# Fitting an antibody to a DUF2017 domain-containing protein

A leucine on a loop of the target, a DUF2017 domain-containing protein, marked a spot where both chains of the starting antibody Fv met their partner. Beyond it, the site spread across helices carrying arginines, acidic residues and more hydrophobic side chains.

Target sequence: MREVALPLLDDVLRELSGQDSPDERRYLPPPDDPELRETWIENLREDHHSDLAASRRLVQDPSLGTDEPLSIEPEAAESALRGLTAARLRLRELHLVDMTDSSLEEGDFEFEKLNSREQQGYLAYALAAALQENLVLLLGP

Starting antibody: VH: EVQLVESGGGLVQPGGSLRLSCAASGFHILLDQMHWVRQAPGKGLEWVAVIDALYNSTAYADSVKGRFTISADTSKNTAYLQMNSLRAEDTAVYYCARNSADILRTLDYWGQGTLVTVSS VL: DIQMTQSPSSLSASVGDRVTITCRASQDIYKLLAWYQQKPGKAPKLLIYSASKLQSGVPSRFSGSGSGTDFTLTISSLQPEDFATYYCQQSDDYPLTFGQGTKVEIK

Co-folded model of the target and the binder:
Amino acid sequence: MREVALPLLDDVLRELSGQDSPDERRYLPPPDDPELRETWIENLREDHHSDLAASRRLVQDPSLGTDEPLSIEPEAAESALRGLTAARLRLRELHLVDMTDSSLEEGDFEFEKLNSREQQGYLAYALAAALQENLVLLLGP
Amino acid sequence: EVQLVESGGGLVQPGGSLRLSCAASGFHILLDQMHWVRQAPGKGLEWVAVIDALYNSTAYADSVKGRFTISADTSKNTAYLQMNSLRAEDTAVYYCARNSADILRTLDYWGQGTLVTVSS
Amino acid sequence: DIQMTQSPSSLSASVGDRVTITCRASQDIYKLLAWYQQKPGKAPKLLIYSASKLQSGVPSRFSGSGSGTDFTLTISSLQPEDFATYYCQQSDDYPLTFGQGTKVEIK
């Protein structure tokens, strides 16, 4: 499972990192003030790149797949959470286009009936979600 | 099982303040967007506010900008709506609702609502 | 702001009837439209998102179609539990906006 899911997830993160800007439709609206809008856009681009870098460092961490606890700073964990969200959404576009969000969240589908592309995409999606769950627990109260 | 439970509604005079709470379970509000939507008696649905705690960003309907503040305490898995300078037209049932980060701006789970009455 | 106009504002139908509710957006919203059901005294419930995708646990008699500005919710065979008010909501841009609602009454 990890032999297919982890490389695919890293490939998606690499593809996203090559883009100059994120999909703005995923974010809350920019400020109406033109000066604040320009600052908002620049911050969005900087956050996009740093978030994906944090996610790739996590995915490439050799402790994944071992019993060793994951060690990560809180700010880096938040950045990785954002990058993993972007990766989950991209996987949905590329590999899971015919599946509903509720079926993915609730597991209301038959994995064996998915084609190979969908099976690999789902495993990478599930891995990203599992990493996010672990990061949320680490951030705790 | 995703659940949202609103609290904090009640009767308040015009110009007063009230804070609503939305306790979430079955998911982490850090990973999803949390919304407030209101419904005046006998009327339709009006979107009020959204918070994305992971991106530390918010947005508001024009009718409430400057008076209402949405916030989140991720350690309590709870969203809040601070309502100041209340007016009679703010009288409504206030729902909190979740938007999964996986879908665009769609409210897949709703609480049962809490009534706010603004009356002199 | 994107205005959403529903039609009709109310209708009466018999159990087993095919019911169609329409929703028009003031601008092209592609397929970014959701449908909600609200029963008296209850919170809204998501039925359909992205114009045509059925939320988990929603009966298959509910379906959605449309793209651009014109959208339709269809109930293929109306059941007694479908007595409710139905709202469309555009999910294309903030502020999120709802149609005024369509009340479905059972004869």
């Amino acid at each position: 499972m990890r032999e297919v899911a982890l490389p695919l997830l890293d490939d998606v993160l690499r593809e996203l990192s090559g883009q100059d800007s994120p999909d703005e439709r995923r974010y809350l609206p920019p400020p109406d003030d033109p000066e604040l809008r320009e600052t908002w856009i620049e911050n969005l681009r900087e956050d996009h790149h740093s978030d994906l870098a944090a996610s790739r460092r996590l995915v490439q961490d050799p402790s994944l797949g071992t019993d060793e606890p994951l060690s990560i700073e809180p700010e880096a964990a938040e950045s990785a959470l954002r990058g993993l969200t972007a990766a989950r959404l991209r996987l949905r576009e590329l590999h899971l286009v015919d599946m509903t969000d509720s079926s993915l969240e609730e597991g209301d589908f038959e994995f064996e009936k998915l084609n190979s592309r969908e099976q690999q995409g789902y495993l990478a999606y599930a891995l990203a979600a599992a990493l996010q769950e672990n990061l949320v627990l680490l951030l705790g109260p | 099982e995703v659940q949202l439970v609103e609290s904090g509604g009640g009767l308040v005079q015009p110009g007063g303040s009230l804070r609503l709470s939305c306790a979430a379970s079955g998911f982490h509000i850090l990973l999803d967007q949390m919304h407030w939507v209101r419904q005046a008696p006998g009327k339709g649905l009006e979107w009020v506010a959204v918070i994305d705690a992971l991106y530390n960003s918010t947005a508001y309907a024009d009718s409430v900008k400057g008076r209402f503040t949405i916030s989140a305490d991720t350690s309590k898995n709870t969203a809040y709506l601070q309502m100041n300078s209340l007016r009679a037209e703010d009288t409504a049932v206030y729902y909190c609702a979740r938007n999964s980060a996986d879908i665009l701006r769609t409210l897949d789970y709703w609480g049962q609502g809490t009534l706010v009455t603004v009356s002199s | 702001d994107i205005q959403m106009t529903q039609s009709p504002s109310s209708l009466s139908a018999s159990v087993g009837d095919r019911v169609t509710i329409t929703c028009r957006a003031s601008q092209d919203i592609y397929k970014l439209l959701a449908w909600y059901q609200q029963k008296p005294g209850k919170a809204p419930k998501l039925l359909i998102y992205s114009a045509s995708k059925l939320q988990s646990g929603v009966p298959s008699r509910f379906s959605g179609s449309g793209s651009g500005t014109d959208f339709t919710l269809t109930i293929s065979s109306l059941q007694p539990e479908d007595f409710a008010t139905y709202y469309c909501q555009q999910s294309d841009d903030y502020p999120l906006t709802f149609g005024q609602g369509t009340k479905v009454e059972i004869k």

All structures and binding outcomes here were computed, not measured. Residues are numbered sequentially along each chain, rather than by an antibody convention. Each trial modified the running best, initially the starting antibody.

## CDR-H2 and the Leu28 loop

In the first trial, the heavy-chain S57K mutant was predicted to bind far less avidly than the running best. The small CDR-H2 serine had rested against that loop leucine, target Leu28. With lysine there, the complex could not be modelled reliably. A long, charged side chain may have been hard to accommodate beside the leucine.

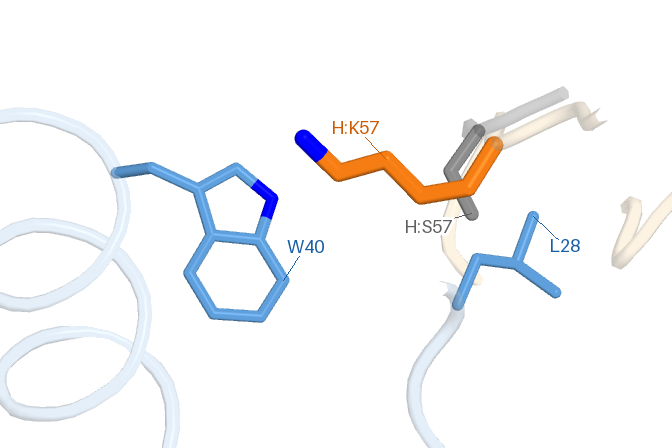
Heavy-chain S57K near target Leu28 and Trp40, with the old side chain in gray, the new one in orange and target residues in blue. Throughout, dashed lines are the polar contacts of just the one model drawn; the text follows the consensus of the predictions, so the two can differ.

The next trial examined heavy-chain S57E + light-chain K53H, and predicted binding was diminished. Light-chain Lys53 had only grazed target Val97, and again no dependable binding geometry emerged. The light-chain change could have contributed, but setbacks with both charges at heavy-chain position 57 suggested a preference for something small and neutral. Serine stayed.

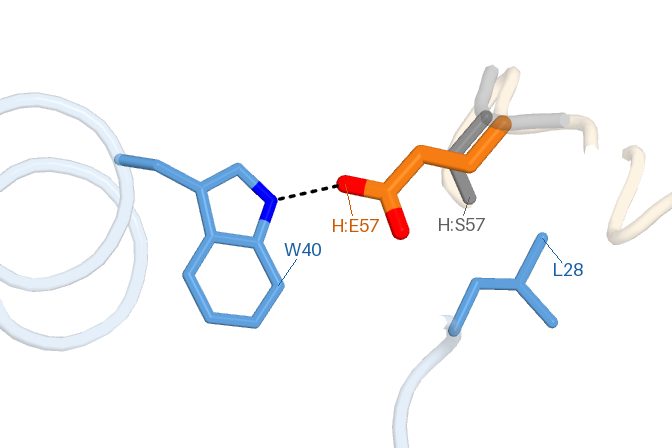
Heavy-chain S57E near target Leu28 and Trp40.

## Leucines around the binding surface

For the binder carrying heavy-chain L104Q + light-chain S56G, modelled association was about on par with the running best. Heavy-chain Leu104 had lain against target Arg25 and Arg26, whereas glutamine kept only Arg25. Light-chain Ser56 had brushed target Glu106 and Asp108, and glycine instead made a backbone hydrogen bond to target Ser102. Loss and gain may have cancelled, and neither substitution was kept.

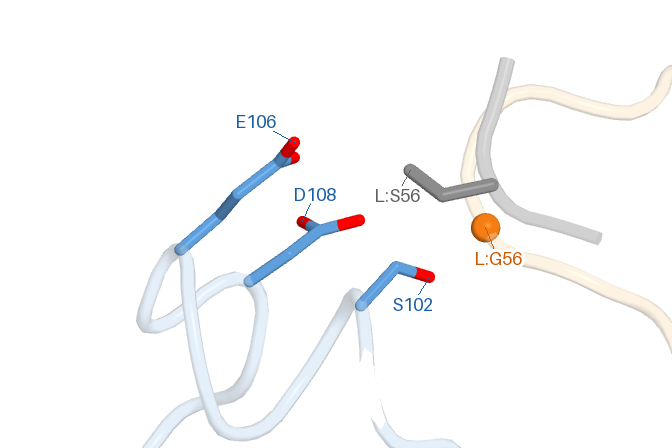
Light-chain S56G with target Ser102, Glu106 and Asp108.

The binder was then modified through heavy-chain L30G + I103S, and its predicted affinity fell sharply. Heavy-chain Leu30 had met target Leu81, while heavy-chain Ile103 had no consistent partner. The mutant could not be placed with confidence and was dropped. Glycine could have removed hydrophobic packing and loosened CDR-H1, though the paired change left the cause uncertain.

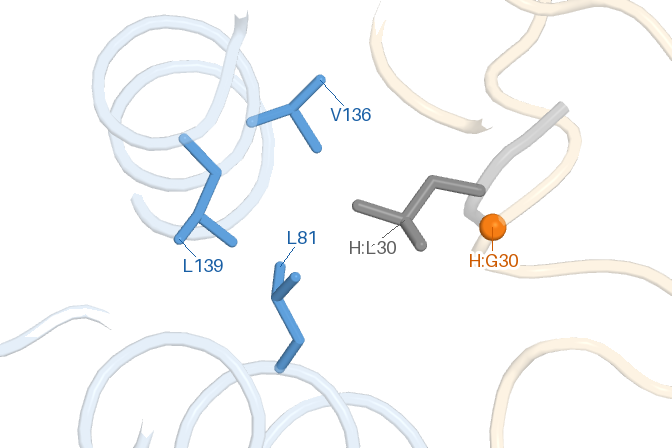
Heavy-chain L30G with target Leu81, Val136 and Leu139.

In the following trial, light-chain L54A did not appreciably alter predicted binding. Neither leucine nor alanine at this CDR-L2 position held a contact with the target, which probably explained the indifference. The starting antibody remained the running best.

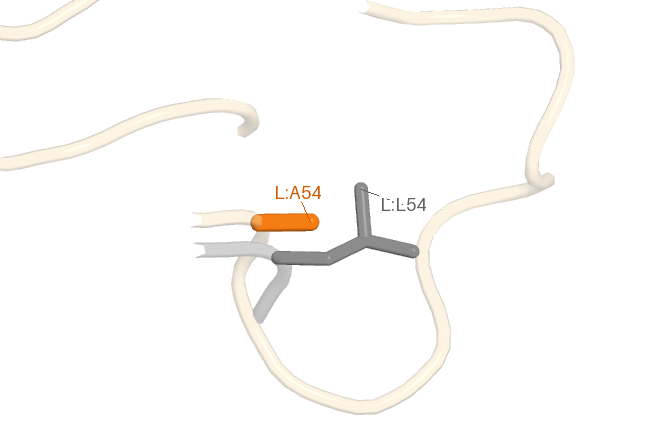
Light-chain L54A, with no target residue near enough to be drawn.

## Facing the target's arginines

Heavy-chain Y55R was flagged for a predicted affinity gain. Like the tyrosine before it, this CDR-H2 arginine leaned on target Tyr27 and Arg82, so its own contacts did not explain the result. New contacts appeared elsewhere: heavy-chain Leu54 reached target Glu78, heavy-chain Ala101 made a backbone hydrogen bond to target Arg26, and heavy-chain Asp102 met target Leu89. The loops may have settled differently, and this design became the running best.

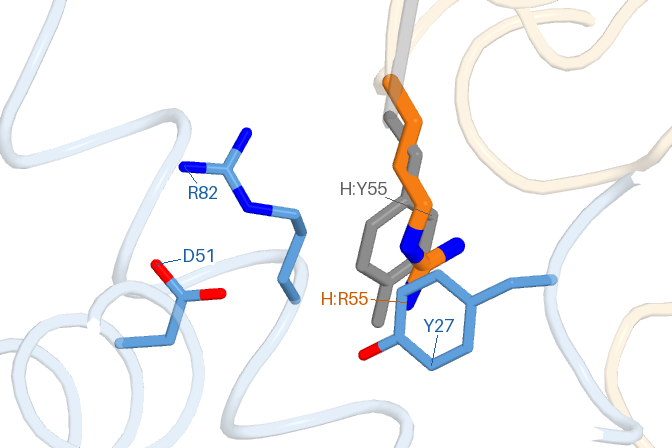
Heavy-chain Y55R with target Tyr27, Asp51 and Arg82.

The heavy-chain R55E + D102Q + light-chain S56L mutant was expected to bind much as the running best did. Glutamate at position 55 still lay against target Tyr27 and Arg82, suggesting that positive charge was not essential there. Heavy-chain Asp102 had formed salt bridges with target Arg88 and Arg92 and a hydrogen bond to Tyr125, while glutamine merely rested against the arginines. Light-chain Leu56 gave up serine's hydrogen bond to target Asp108, but contacted Glu106 and Asp108 and made a backbone hydrogen bond to Ser102. These effects may have offset each other, and none was carried forward.

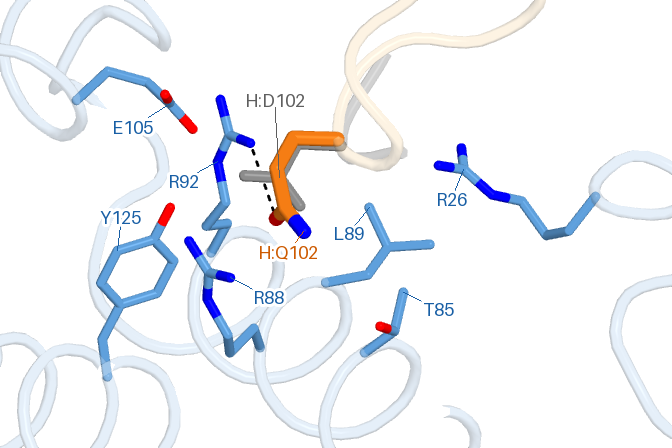
Heavy-chain D102Q among target residues including Arg88, Leu89, Arg92 and Tyr125.

Next came light-chain L32Y, which left computed binding essentially unaffected. The CDR-L1 leucine had made no lasting contact, and tyrosine added a hydrogen bond to target Arg25. Such a bond can be worth little when it replaces bonds to water, which may have happened here. Leucine was retained.

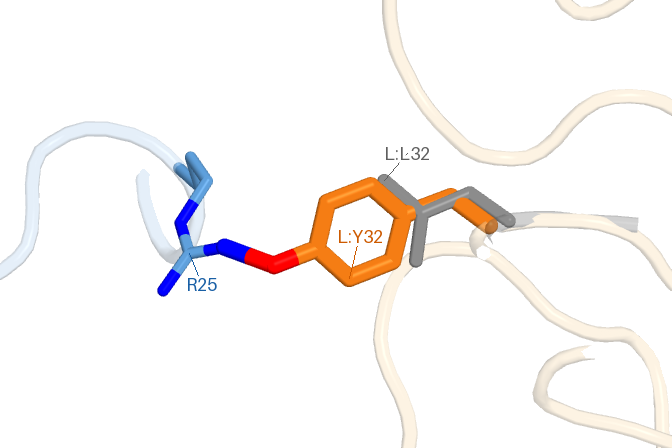
Light-chain L32Y beside target Arg25.

## The acidic stretch around Asp101

For the binder carrying heavy-chain R105I + light-chain S56R, predicted association was strongly disfavored relative to the running best. Heavy-chain Arg105 had hydrogen-bonded to the backbone of target Arg25, which isoleucine's side chain could not do. Light-chain Arg56 traded serine's hydrogen bond to target Asp108 for a salt bridge with Glu106. Meanwhile, heavy-chain Asp102 lost target Leu89, and light-chain Gln55 lost its bond to target Ser102. Since other substitutions at light-chain position 56 had appeared tolerable, removing Arg105 was the likelier cause. Both changes were discarded.

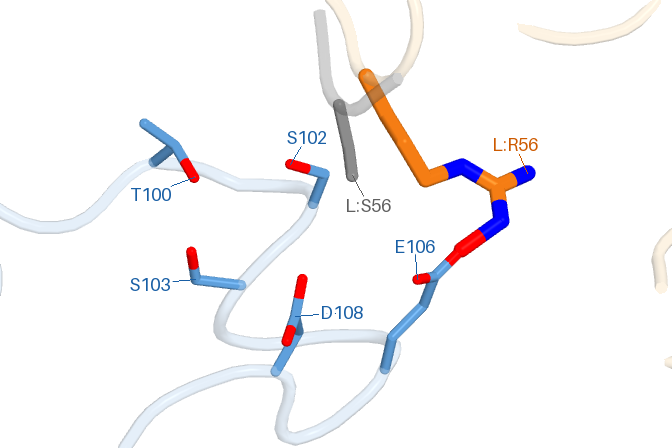
Light-chain S56R near target residues including Ser102, Glu106 and Asp108.

With light-chain Y49H + S56N, the binder's predicted affinity held roughly steady. Framework Tyr49 had touched target Asp101 and hydrogen-bonded to its backbone, whereas histidine scarcely reached it. Asparagine at position 56 made hydrogen bonds to target Ser102, Glu106 and Asp108, perhaps compensating. The running best did not change.

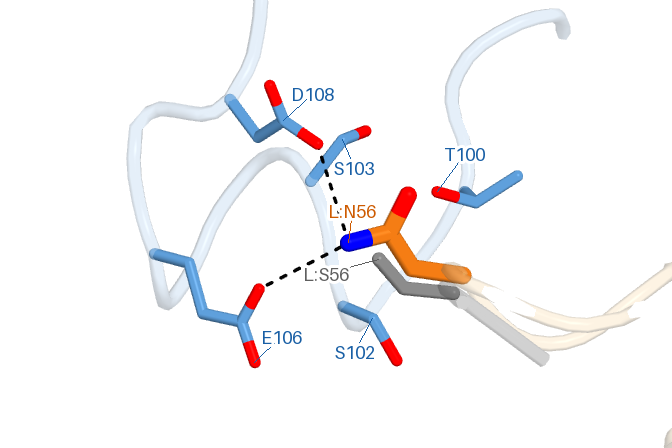
Light-chain S56N near target residues including Ser102, Glu106 and Asp108.

In the next binder, heavy-chain S100A reduced predicted binding. Alanine touched target Asp101, where serine had shown no stable contact in this comparison. However, heavy-chain Asp32 now lay close to target Asp101 and Glu105, and light-chain Ser56 no longer rested on target Ser102. Repulsion between the acids may have outweighed the new packing, and alanine was not adopted.

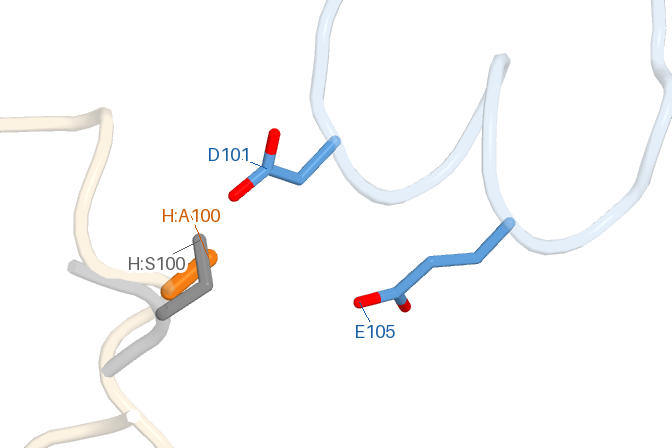
Heavy-chain S100A with target Asp101 and Glu105.

## The heavy-chain loops along the helices

Heavy-chain H28Y + D102S registered as a predicted gain in affinity. In CDR-H1, tyrosine preserved histidine's hydrogen bond to target Glu133 and its contact with Val136, and also lay against Glu133. In CDR-H3, serine surrendered aspartate's salt bridges but hydrogen-bonded to target Arg92 and Asp101. Heavy-chain Gln33 also gained a bond to the backbone of target Arg26. A neutral hydroxyl may have suited these mixed charges, although the larger ring could equally have helped. Both substitutions entered the running best.

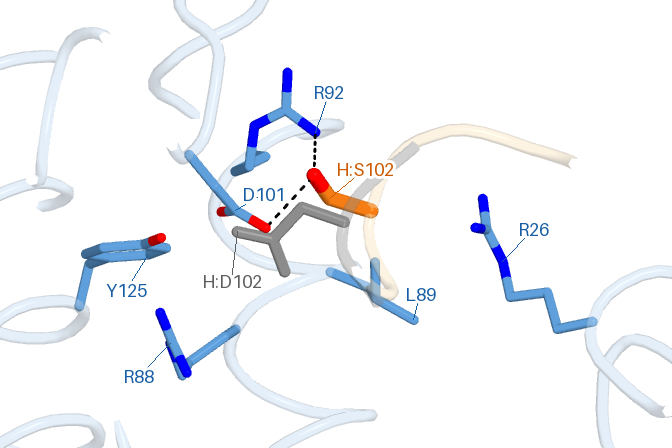
Heavy-chain D102S among target residues including Arg88, Arg92, Asp101 and Tyr125.

The heavy-chain S100M + A101E mutant was predicted to bind more avidly than the running best. Glutamate kept alanine's backbone hydrogen bond to target Arg26 and added one to Asp101. It also formed salt bridges with target Arg88 and Arg92, touched Leu89 and hydrogen-bonded to Tyr125, apparently taking over the former role of heavy-chain Asp102. Methionine stayed against target Asp101, without the hydrogen bond that serine had by then acquired.

Some contacts disappeared: heavy-chain Tyr109 with target Glu106, light-chain Tyr49 with target Thr100, and light-chain Gln55 with target Ser102. Restored charge pairing plausibly outweighed these losses, though glutamate was never tested alone. The pair was carried forward.

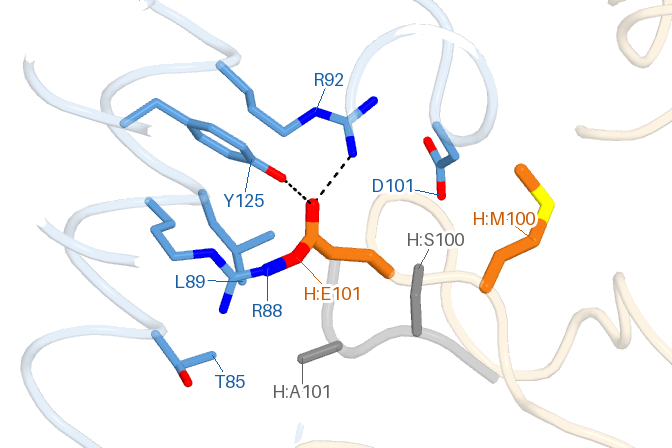
Heavy-chain S100M + A101E with target residues including Arg88, Leu89, Arg92, Asp101 and Tyr125.

Another trial examined heavy-chain N56H + I103V + light-chain Q55E, and modelled binding was enhanced. Histidine in CDR-H2 formed a hydrogen bond to target Glu78, where asparagine had lacked a regular partner. The other positions showed no persistent target contact before or after. The new bond was the most visible explanation, but indirect effects could not be excluded. All three substitutions were kept.

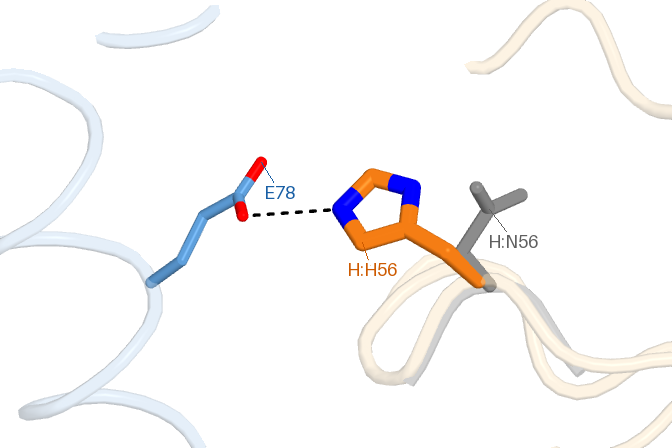
Heavy-chain N56H beside target Glu78.

## The assembled interface

The overall best design carried heavy-chain H28Y + Y55R + N56H + S100M + A101E + D102S + I103V and light-chain Q55E. It was predicted to bind far better than the starting antibody, with a confidently modelled interface.

Final antibody: VH: EVQLVESGGGLVQPGGSLRLSCAASGFYILLDQMHWVRQAPGKGLEWVAVIDALRHSTAYADSVKGRFTISADTSKNTAYLQMNSLRAEDTAVYYCARNMESVLRTLDYWGQGTLVTVSS VL: DIQMTQSPSSLSASVGDRVTITCRASQDIYKLLAWYQQKPGKAPKLLIYSASKLESGVPSRFSGSGSGTDFTLTISSLQPEDFATYYCQQSDDYPLTFGQGTKVEIK

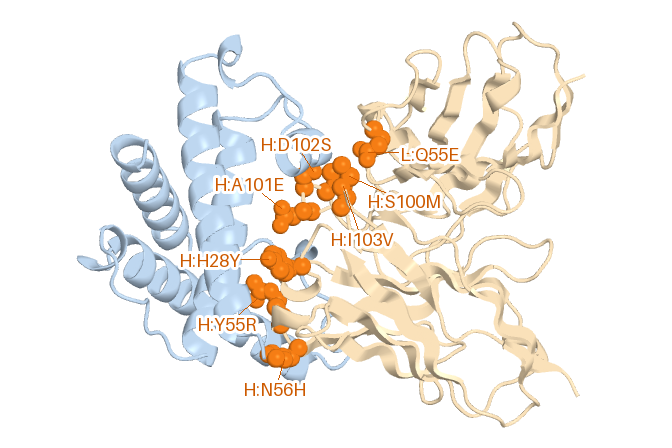
The whole final complex, with the target in pale blue, the binder in pale orange and side chains that differ from the start as orange spheres.

## What this target wants from a binder

The predictions favored an interface carried mainly by the heavy chain, with a CDR-H3 acid facing the target's Arg88 and Leu89. Heavy-chain Glu101 filled that role, although its links to target Arg92 and Tyr125 did not persist in the final model. Neutral heavy-chain Met100 and Ser102 met target Asp101, heavy-chain Arg98 paired with target Glu105, and heavy-chain Arg105 donated a hydrogen bond to the backbone of target Arg25.

Around that center, the favored design placed aromatic heavy-chain Tyr28 against target Glu133 and Val136, hydrophobic heavy-chain Leu31 and Leu54 against target Leu81, and hydrogen-bonding heavy-chain His56 beside target Glu78. Arginine was preferred to tyrosine at heavy-chain position 55, without clear evidence that charge was the reason. Small heavy-chain Ser57 and aromatic light-chain Tyr94 covered target Leu28.

The predictions argued against long, charged side chains at heavy-chain position 57, alanine at heavy-chain position 100, and the combinations that removed heavy-chain Leu30 or Arg105. Extra light-chain hydrogen bonds brought no clear predicted benefit, so the heavy-chain loops looked the more rewarding place to match this target's chemistry.